# Designing a minibinder for an M41 peptidase

The target is a family M41 peptidase from Actinokineospora, possibly just one domain of it.

Target sequence: MRTRHRHLTADWFGEGHDLDPDRLNVAFHEIGHLTVWETLPGARVLAVKVTGKGNGTEGLVHMRWPKNAPEIDRGYLVGRLAGSEADRLRCDQTGDRPDTAGWGHDMADFRRVRRQHEPSRQWTEAELRAEARRLLLAQLPRAQRRALQLARYGHLHT

Starting minibinder: MKAKEIIEKLKKAPEKLVVASSSKNGKLSAESLALMDQDLFIEILKKGKFKGLEIEADENMPADEIMIKVVEKLEKTGQIEELRELYKEIL

Modelled complex:
């Protein structure tokens, strides 16, 4: 049980031992969404926030982009899955088990979009998750740094 | 403006809001609900029978501010749980 008593979250980020672990984990979850969505053409980041701590922690990524973008595009769906994929990536590397309680909204929206827009079904969930993970790995040091900033200050400047 | 006017104004916005929200305990605060996906919000307003829903908004108010004002009104009038129920049902 020796590894269970450490602050595994802060160790993985390299700092943040003074921060609530749930807040830091939720922050990284939101950075997962941001990492994907900020790369989309025409997309603008309006806000990235985290509030609260422990079981009361909430996070959000708030974006705008033009309505004349393709009705359903792959990048939107990849970004919907990128929050949970960030959690999985972190947990794979730390040995933690992911807390799935906060994934419901993203998965419900992912399923809603696929239900409403038949062309979005041409990609498997596995393919989209693999792309989210690839993008996160390519940007991992930056993603970790921004998650620390987000958890510490409650927002990122945009 | 009332529900129909709110819906039409959100539909005519040249951009759309895209929001990802998460909650550790699985329940979003009213603040987070106010920042939901704009198309989802429109669906909720169409389906909901929110009583006394009227907000003050000028012609140039952005969509996210309109959505915040609507949710604040629903919270003040005790209708936030109906909003949460529709959110779960439609989402």
């Amino acid at each position: 049980m020796r590894t269970r008593h450490r602050h595994l979250t802060a160790d993985w980020f390299g700092e943040g031992h003074d921060l609530d672990p749930d807040r830091l984990n939720v922050a990284f979850h939101e950075i997962g969404h941001l990492t994907v969505w900020e790369t989309l053409p025409g997309a603008r980041v309006l806000a990235v926030k985290v509030t609260g701590k422990g079981n009361g922690t909430e996070g959000l990524v708030h974006m705008r982009w033009p309505k004349n973008a393709p009705e359903i595009d792959r990048g939107y769906l990849v970004g919907r899955l990128a929050g949970s994929e960030a959690d999985r990536l972190r947990c794979d590397q730390t040995g933690d088990r992911p807390d799935t309680a906060g994934w419901g909204h993203d998965m419900a929206d992912f399923r809603r979009v696929r239900r409403q827009h038949e062309p979005s079904r041409q990609w498997t969930e596995a393919e989209l998750r693999a792309e989210a993970r690839r993008l996160l790995l390519a940007q991992l040091p930056r993603a970790q740094r921004r998650a620390l900033q987000l958890a510490r200050y409650g927002h990122l400047h945009t | 403006m009332k529900a129909k006017e709110i819906i039409e104004k959100l539909k005519k916005a040249p951009e759309k809001l895209v929001v990802a929200s998460s909650s550790k305990n699985g329940k979003l605060s009213a603040e987070s609900l106010a920042l939901m996906d704009q198309d989802l919000f429109i669906e909720i307003l169409k389906k909901g029978k929110f009583k006394g829903l009227e907000i003050e908004a000028d012609e140039n108010m952005p969509a996210d501010e309109i959505m915040i004002k609507v949710v604040e009104k629903l919270e003040k009038t005790g209708q936030i749980e109906e909003l949460r129920e529709l959110y779960k049902e439609i989402l």

All structures and binding effects here are computed rather than measured, so they could be mistaken.

## Trial 1

The modeled complex suggests that A13D, K16L, V19Q and A20T together leave binding about the same as in the starting design, our template. Binder positions 16 and 20 lose their backbone hydrogen bonds to target W65 and V61, and position 19 loses its bond to target R80. These losses don't explain the level result. The template stays.

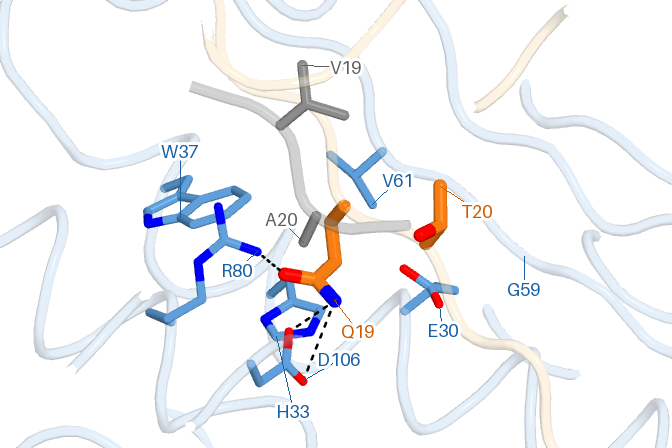
A20T and V19Q near target H33, W37, V61 and R80, with the old binder laid onto the new pose (old side chains gray, new ones orange, target residues blue). Each close-up shows one of several predicted models, with close polar atoms joined by dashes; the text follows the consensus of the predictions, so the two can differ.

## Trial 2

Introducing N25T and K27H is predicted to leave binding essentially intact. Binder positions 24 and 25 lose backbone hydrogen bonds to target T57 and N55, while position 27 only grazes target E58 either way. These loop contacts seem to contribute little. Neither substitution is kept.

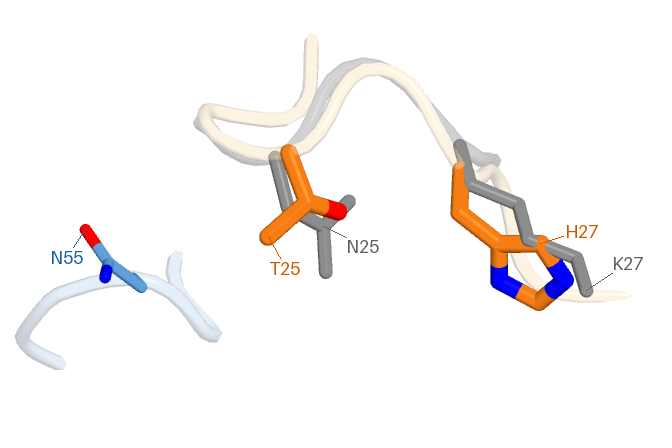
N25T and K27H, shown with target N55.

## Trial 3

Once E15M, K24V, L28Y and E31P are introduced, the predicted interaction weakens sharply. No reliable docking arrangement emerges, so any explanation is tentative. The set removes the charges that pair binder E15 with target R44 and R64, K24 with target D22 and D99, and E31 with target K49. Proline may also disturb the binder's second helix. All four are dropped.

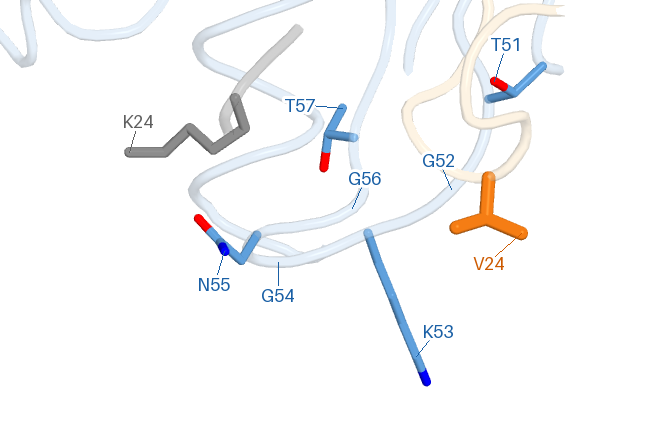
K24V laid onto the earlier design's pose, beside target T51 through T57.

## Trial 4

V18I and A20S, when placed in the template, shift predicted binding favorably. Binder I18 keeps valine's contacts with target W37, W65 and Y76, and its extra carbon comes with new packing against target M63. S20 still sits against target H33 and W37, but adds hydrogen bonds to target H33 and D106. Fuller packing and a small polar group could both help. This becomes the template.

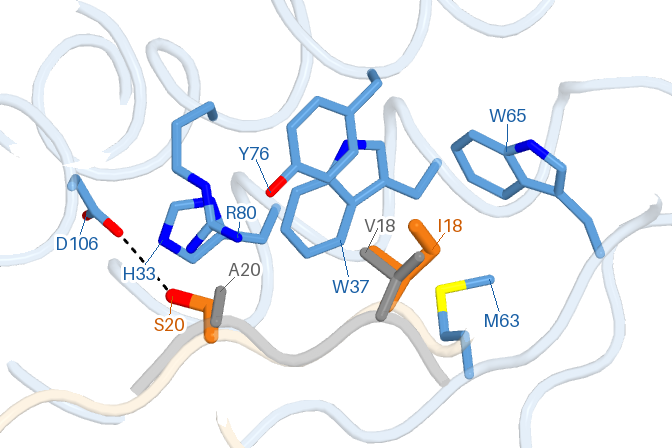
A20S and V18I among target H33, W37, M63, W65, Y76 and D106.

## Trial 5

My guess from the model is that A13D with L40K strengthens binding. Binder D13 retains the backbone hydrogen bond to target K67, and neighboring P14 gains one. K40, in the third helix, rests against target R112 despite their like charges. Aspartate plausibly suits the basic surroundings of target R64 and K67, though A13D was also in trial 1's neutral set. Both carry forward.

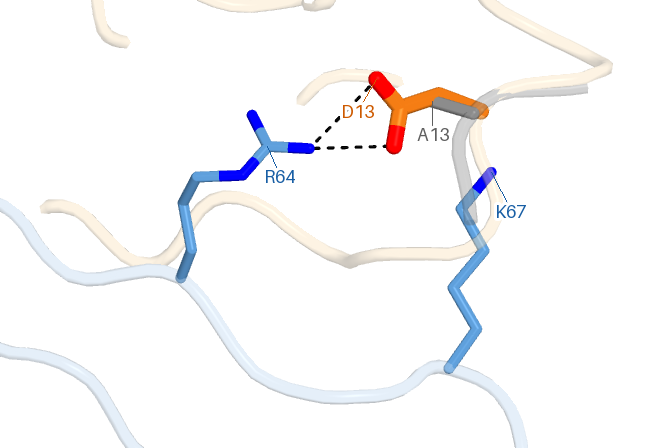
A13D near target R64 and K67.

## Trial 6

The S21G and K76E variant should bind less tightly than the template, by prediction. Binder position 76 has no lasting target contact either way, and position 21 has only glancing ones. Next door, S20 trades its hydrogen bonds to target H33 and D106 for others. Glycine may make this loop too flexible. The pair is discarded.

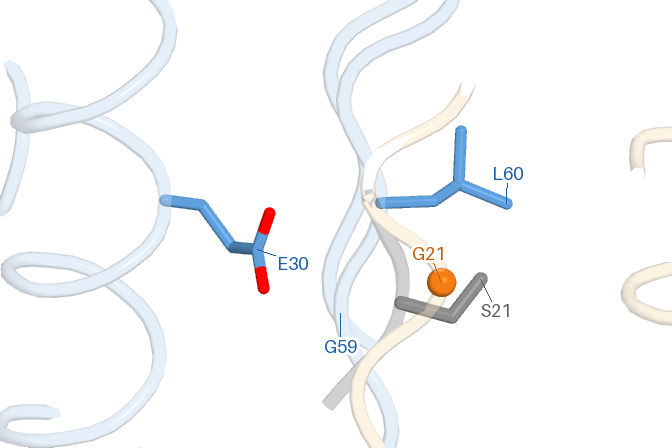
S21G beside target E30, G59 and L60.

## Trial 7

The modeled complex suggests that K16I with S21G loosens binding. Binder I16 keeps the backbone pairing with target W65, and its side chain lies against target W65 and K67 instead of Y76. Both S21G variants lose ground, which casts suspicion on glycine without isolating it. The template is unchanged.

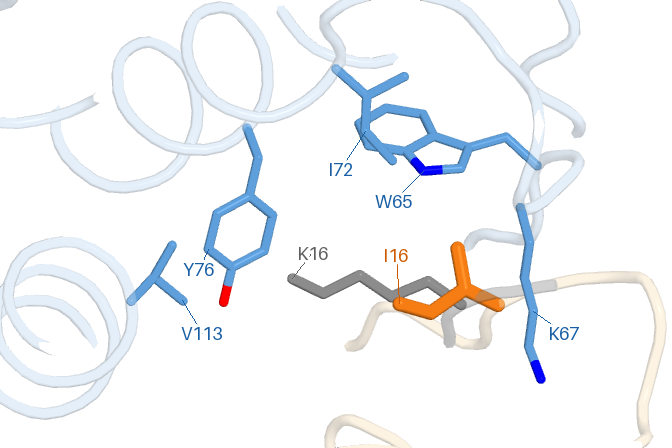
K16I with target W65, K67 and Y76.

## Trial 8

Introducing I18L, S20E, K24R and L28E is expected to lower binding. Binder E20 forms a salt bridge with target R80 but brings a negative charge close to target E30 and D106, a plausible penalty. L18 loses contact with target M63 and E28 with target H105, while R24 preserves lysine's salt bridges. None is retained.

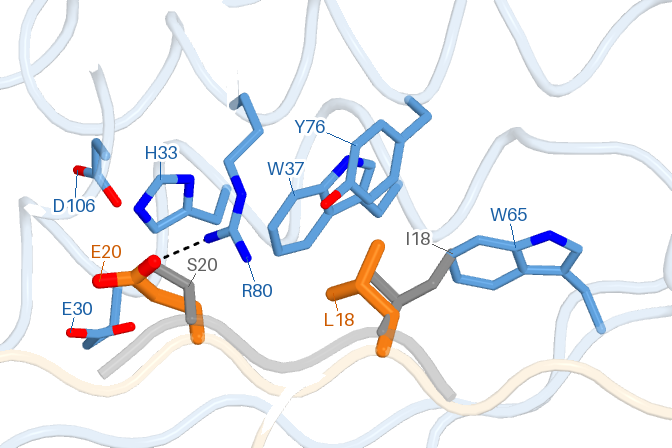
S20E and I18L among target E30, W37, W65, Y76, R80 and D106.

## Trial 9

Once L17N, V19F, L35R and Q38E are introduced, the modeled interaction strengthens. On the binder's strand, N17 hydrogen-bonds to target H62 and R64, which leucine only brushed, and F19 keeps the backbone bond to target R80. R35 lies across target L60 and hydrogen-bonds to H62, despite nearby target K49. E38 adds a salt bridge to target R64. The new polar contacts probably share the credit, and all four enter the template.

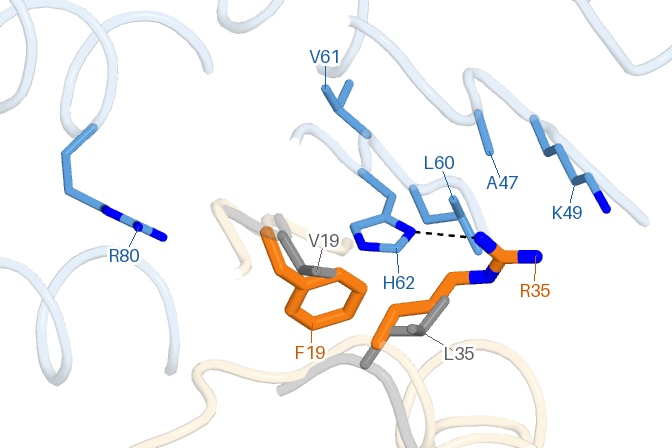
V19F and L35R near target K49, L60, H62 and R80.

## Trial 10

E31D and R35F, when placed in the template, shift computed binding unfavorably. Binder D31 loses the salt bridge to target K49, presumably because aspartate is shorter. F35 still touches target H62 but gives up arginine's hydrogen bond there and its contact with target L60. Both are rejected.

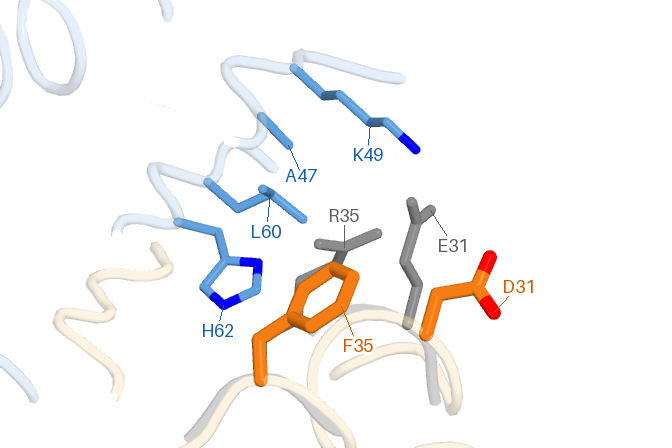
R35F and E31D with target K49, L60 and H62.

## Trial 11

My guess from the prediction is that D13L with S20T weakens binding greatly. Binder L13 cannot make the salt bridge that D13 now forms with target R64, and E15 loses its bridge to that arginine too. T20 hydrogen-bonds to target E30 and V61 instead of H33 and D106. Threonine was tolerated in trial 1's set, so the lost charge may matter more, though the two aren't separated. The template stands.

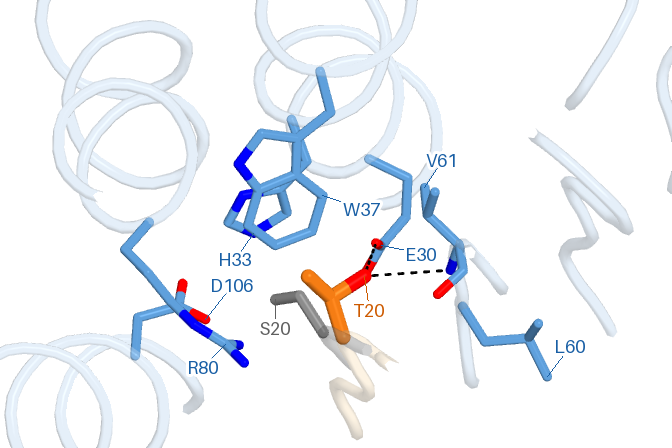
S20T among target E30, H33, W37, V61 and D106.

## Trial 12

The E15A and D39Q variant should, according to the model, bind less tightly than the template. Binder A15 forfeits the salt bridges to target R44 and R64 and the packing against target W65. D39 was only loosely near target R112, so E15A looks the likelier cause. Neither is kept.

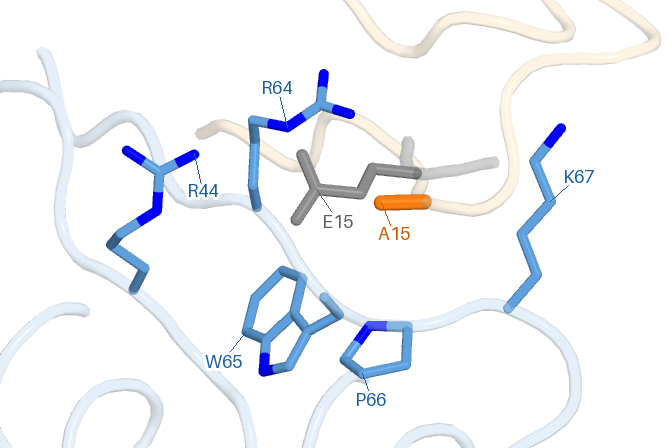
E15A beside target R44, R64 and W65.

## Trial 13

The modeled complex suggests that D64S alone loosens binding. Binder D64, in the fourth helix, rests against target R64, whereas serine hardly reaches it. Binder E15 also stops packing against that arginine. I infer that an acid here helps accommodate its positive charge, so the aspartate stays.

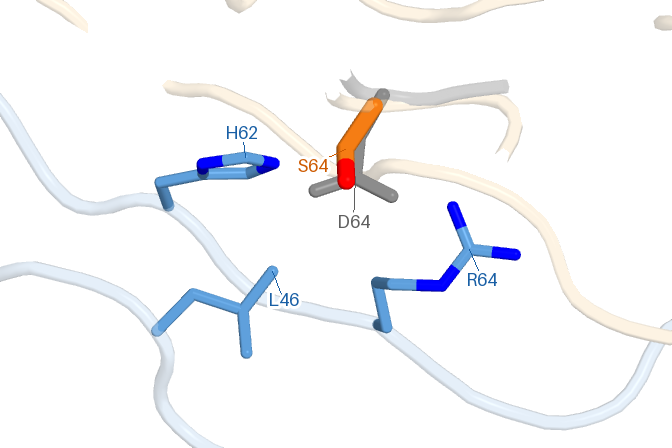
D64S near target L46, H62 and R64.

## Trial 14

Introducing S32H and R35T is predicted to lower binding substantially. Binder H32 gains contacts with target G59 and L60, but binder S29 loses its hydrogen bonds to target E58, perhaps displaced by the larger ring. T35 no longer reaches target L60 or hydrogen-bonds to H62, much like F35 earlier. Both are dropped.

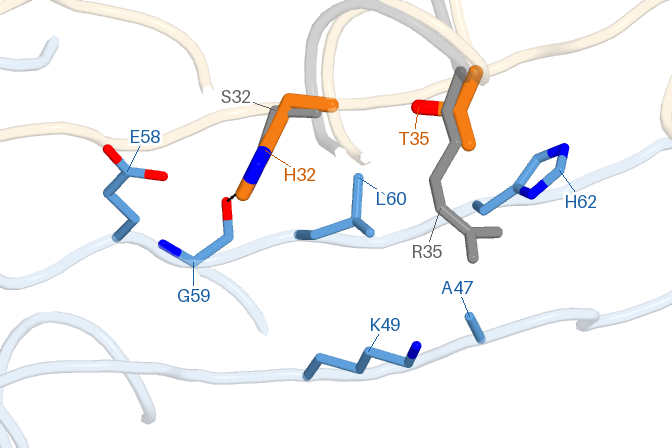
R35T and S32H with target E58, G59, L60 and H62.

## Trial 15

Once K11E is introduced, the computed interaction strengthens. This residue in the binder's first helix makes the same backbone hydrogen bond to target K67 as before, with no new salt bridge. Reversing its charge near a basic patch plausibly helps at longer range. Elsewhere, binder F19 settles against target L60 and H62, and S20 hydrogen-bonds to target E30. E11 joins the template.

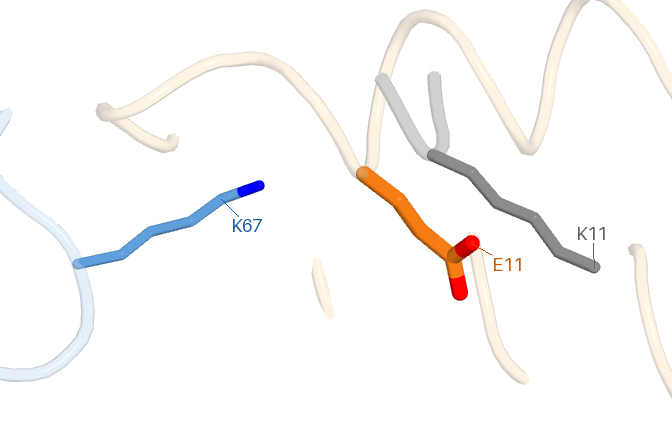
K11E beside target K67.

## Trial 16

S20V, K24Q, D39Q and I90Q, when placed in the template, shift predicted binding strongly for the worse. Binder V20 has no hydroxyl to bond with target E30, and Q39 loses the salt bridge D39 now makes with target R112. Q24 gains contacts with target N55 and T57, while position 90 is peripheral either way. The lost polar contacts are the likeliest explanation. The set is discarded.

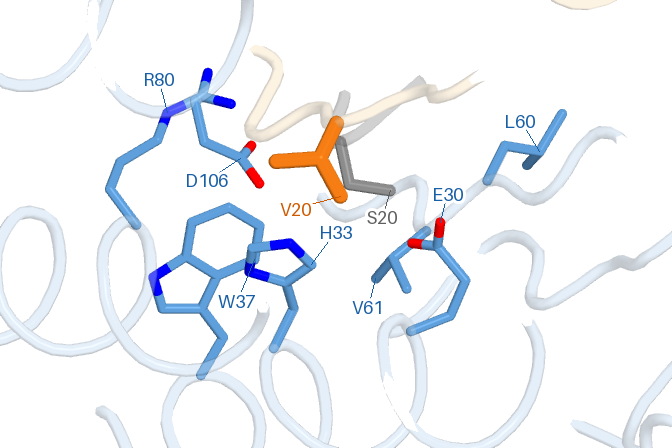
S20V among target E30, H33, W37, V61 and R80.

## Trial 17

My guess from the modeling is that E15Q with I18L weakens binding greatly. Binder Q15 has nearly glutamate's shape but loses the salt bridges to target R44 and R64, pointing to charge. L18 keeps the aromatic contacts and touches target M63, so its contacts show no clear defect, although isoleucine generally suits a strand better. Neither is adopted.

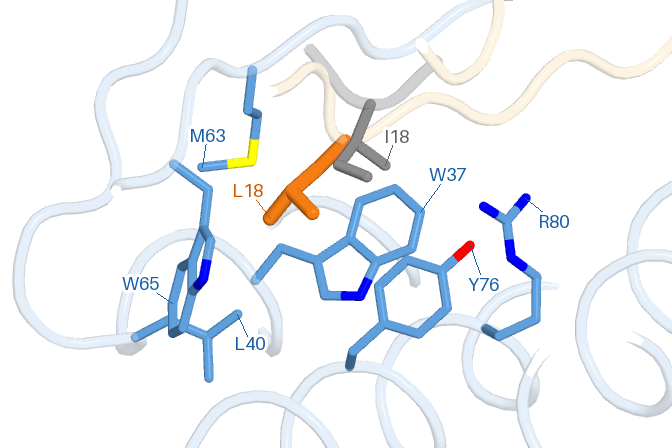
I18L among target W37, M63, W65 and Y76.

## The final design and what the target favors

The best design comes from trial 15. It carries K11E, A13D, L17N, V18I, V19F, A20S, L35R, Q38E and L40K, and is predicted to bind far better than the start, with a confidently modeled interface.

Final sequence: MKAKEIIEKLEKDPEKNIFSSSSKNGKLSAESLARMDEDKFIEILKKGKFKGLEIEADENMPADEIMIKVVEKLEKTGQIEELRELYKEIL

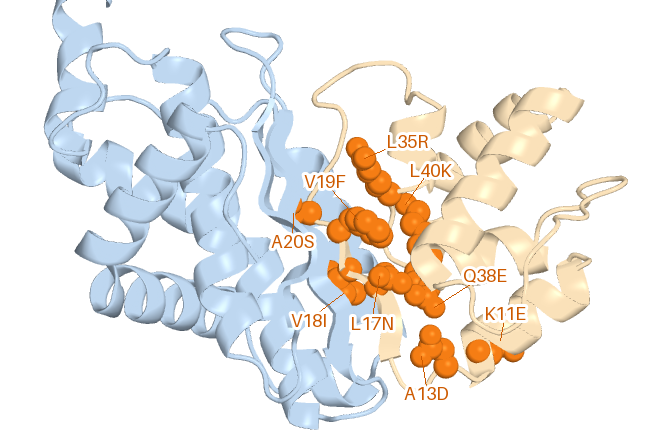
The whole final complex, with the target pale blue, the binder pale orange and the side chains that differ from the start as orange spheres.

The predictions favor a binder whose residues 16, 18 and 20 pair backbone to backbone with target W65, M63 and V61. Along that stretch, they prefer isoleucine at 18 against target W37, W65 and Y76, and a small hydroxyl-bearing serine at 20 near target E30 and H33. Binder N17 supplies a hydrogen bond to target H62, while F19 and the long R35 cover target L60. These preferences all come from combined substitutions.

The models also favor acids at binder positions 11, 13, 15 and 64, around target R44, R64 and K67. Positions 11 and 64 have the clearest support, since each was changed alone. Binder D37 and D39 add salt bridges to target R112, with D37 also reaching R80.

On these predictions, avoid removing those acids, and be wary of leucine at 18, glutamate or valine at 20, glycine at 21, and phenylalanine or threonine at 35. Each of those five-residue choices was tested only alongside other substitutions, so treat them as warnings with shared blame.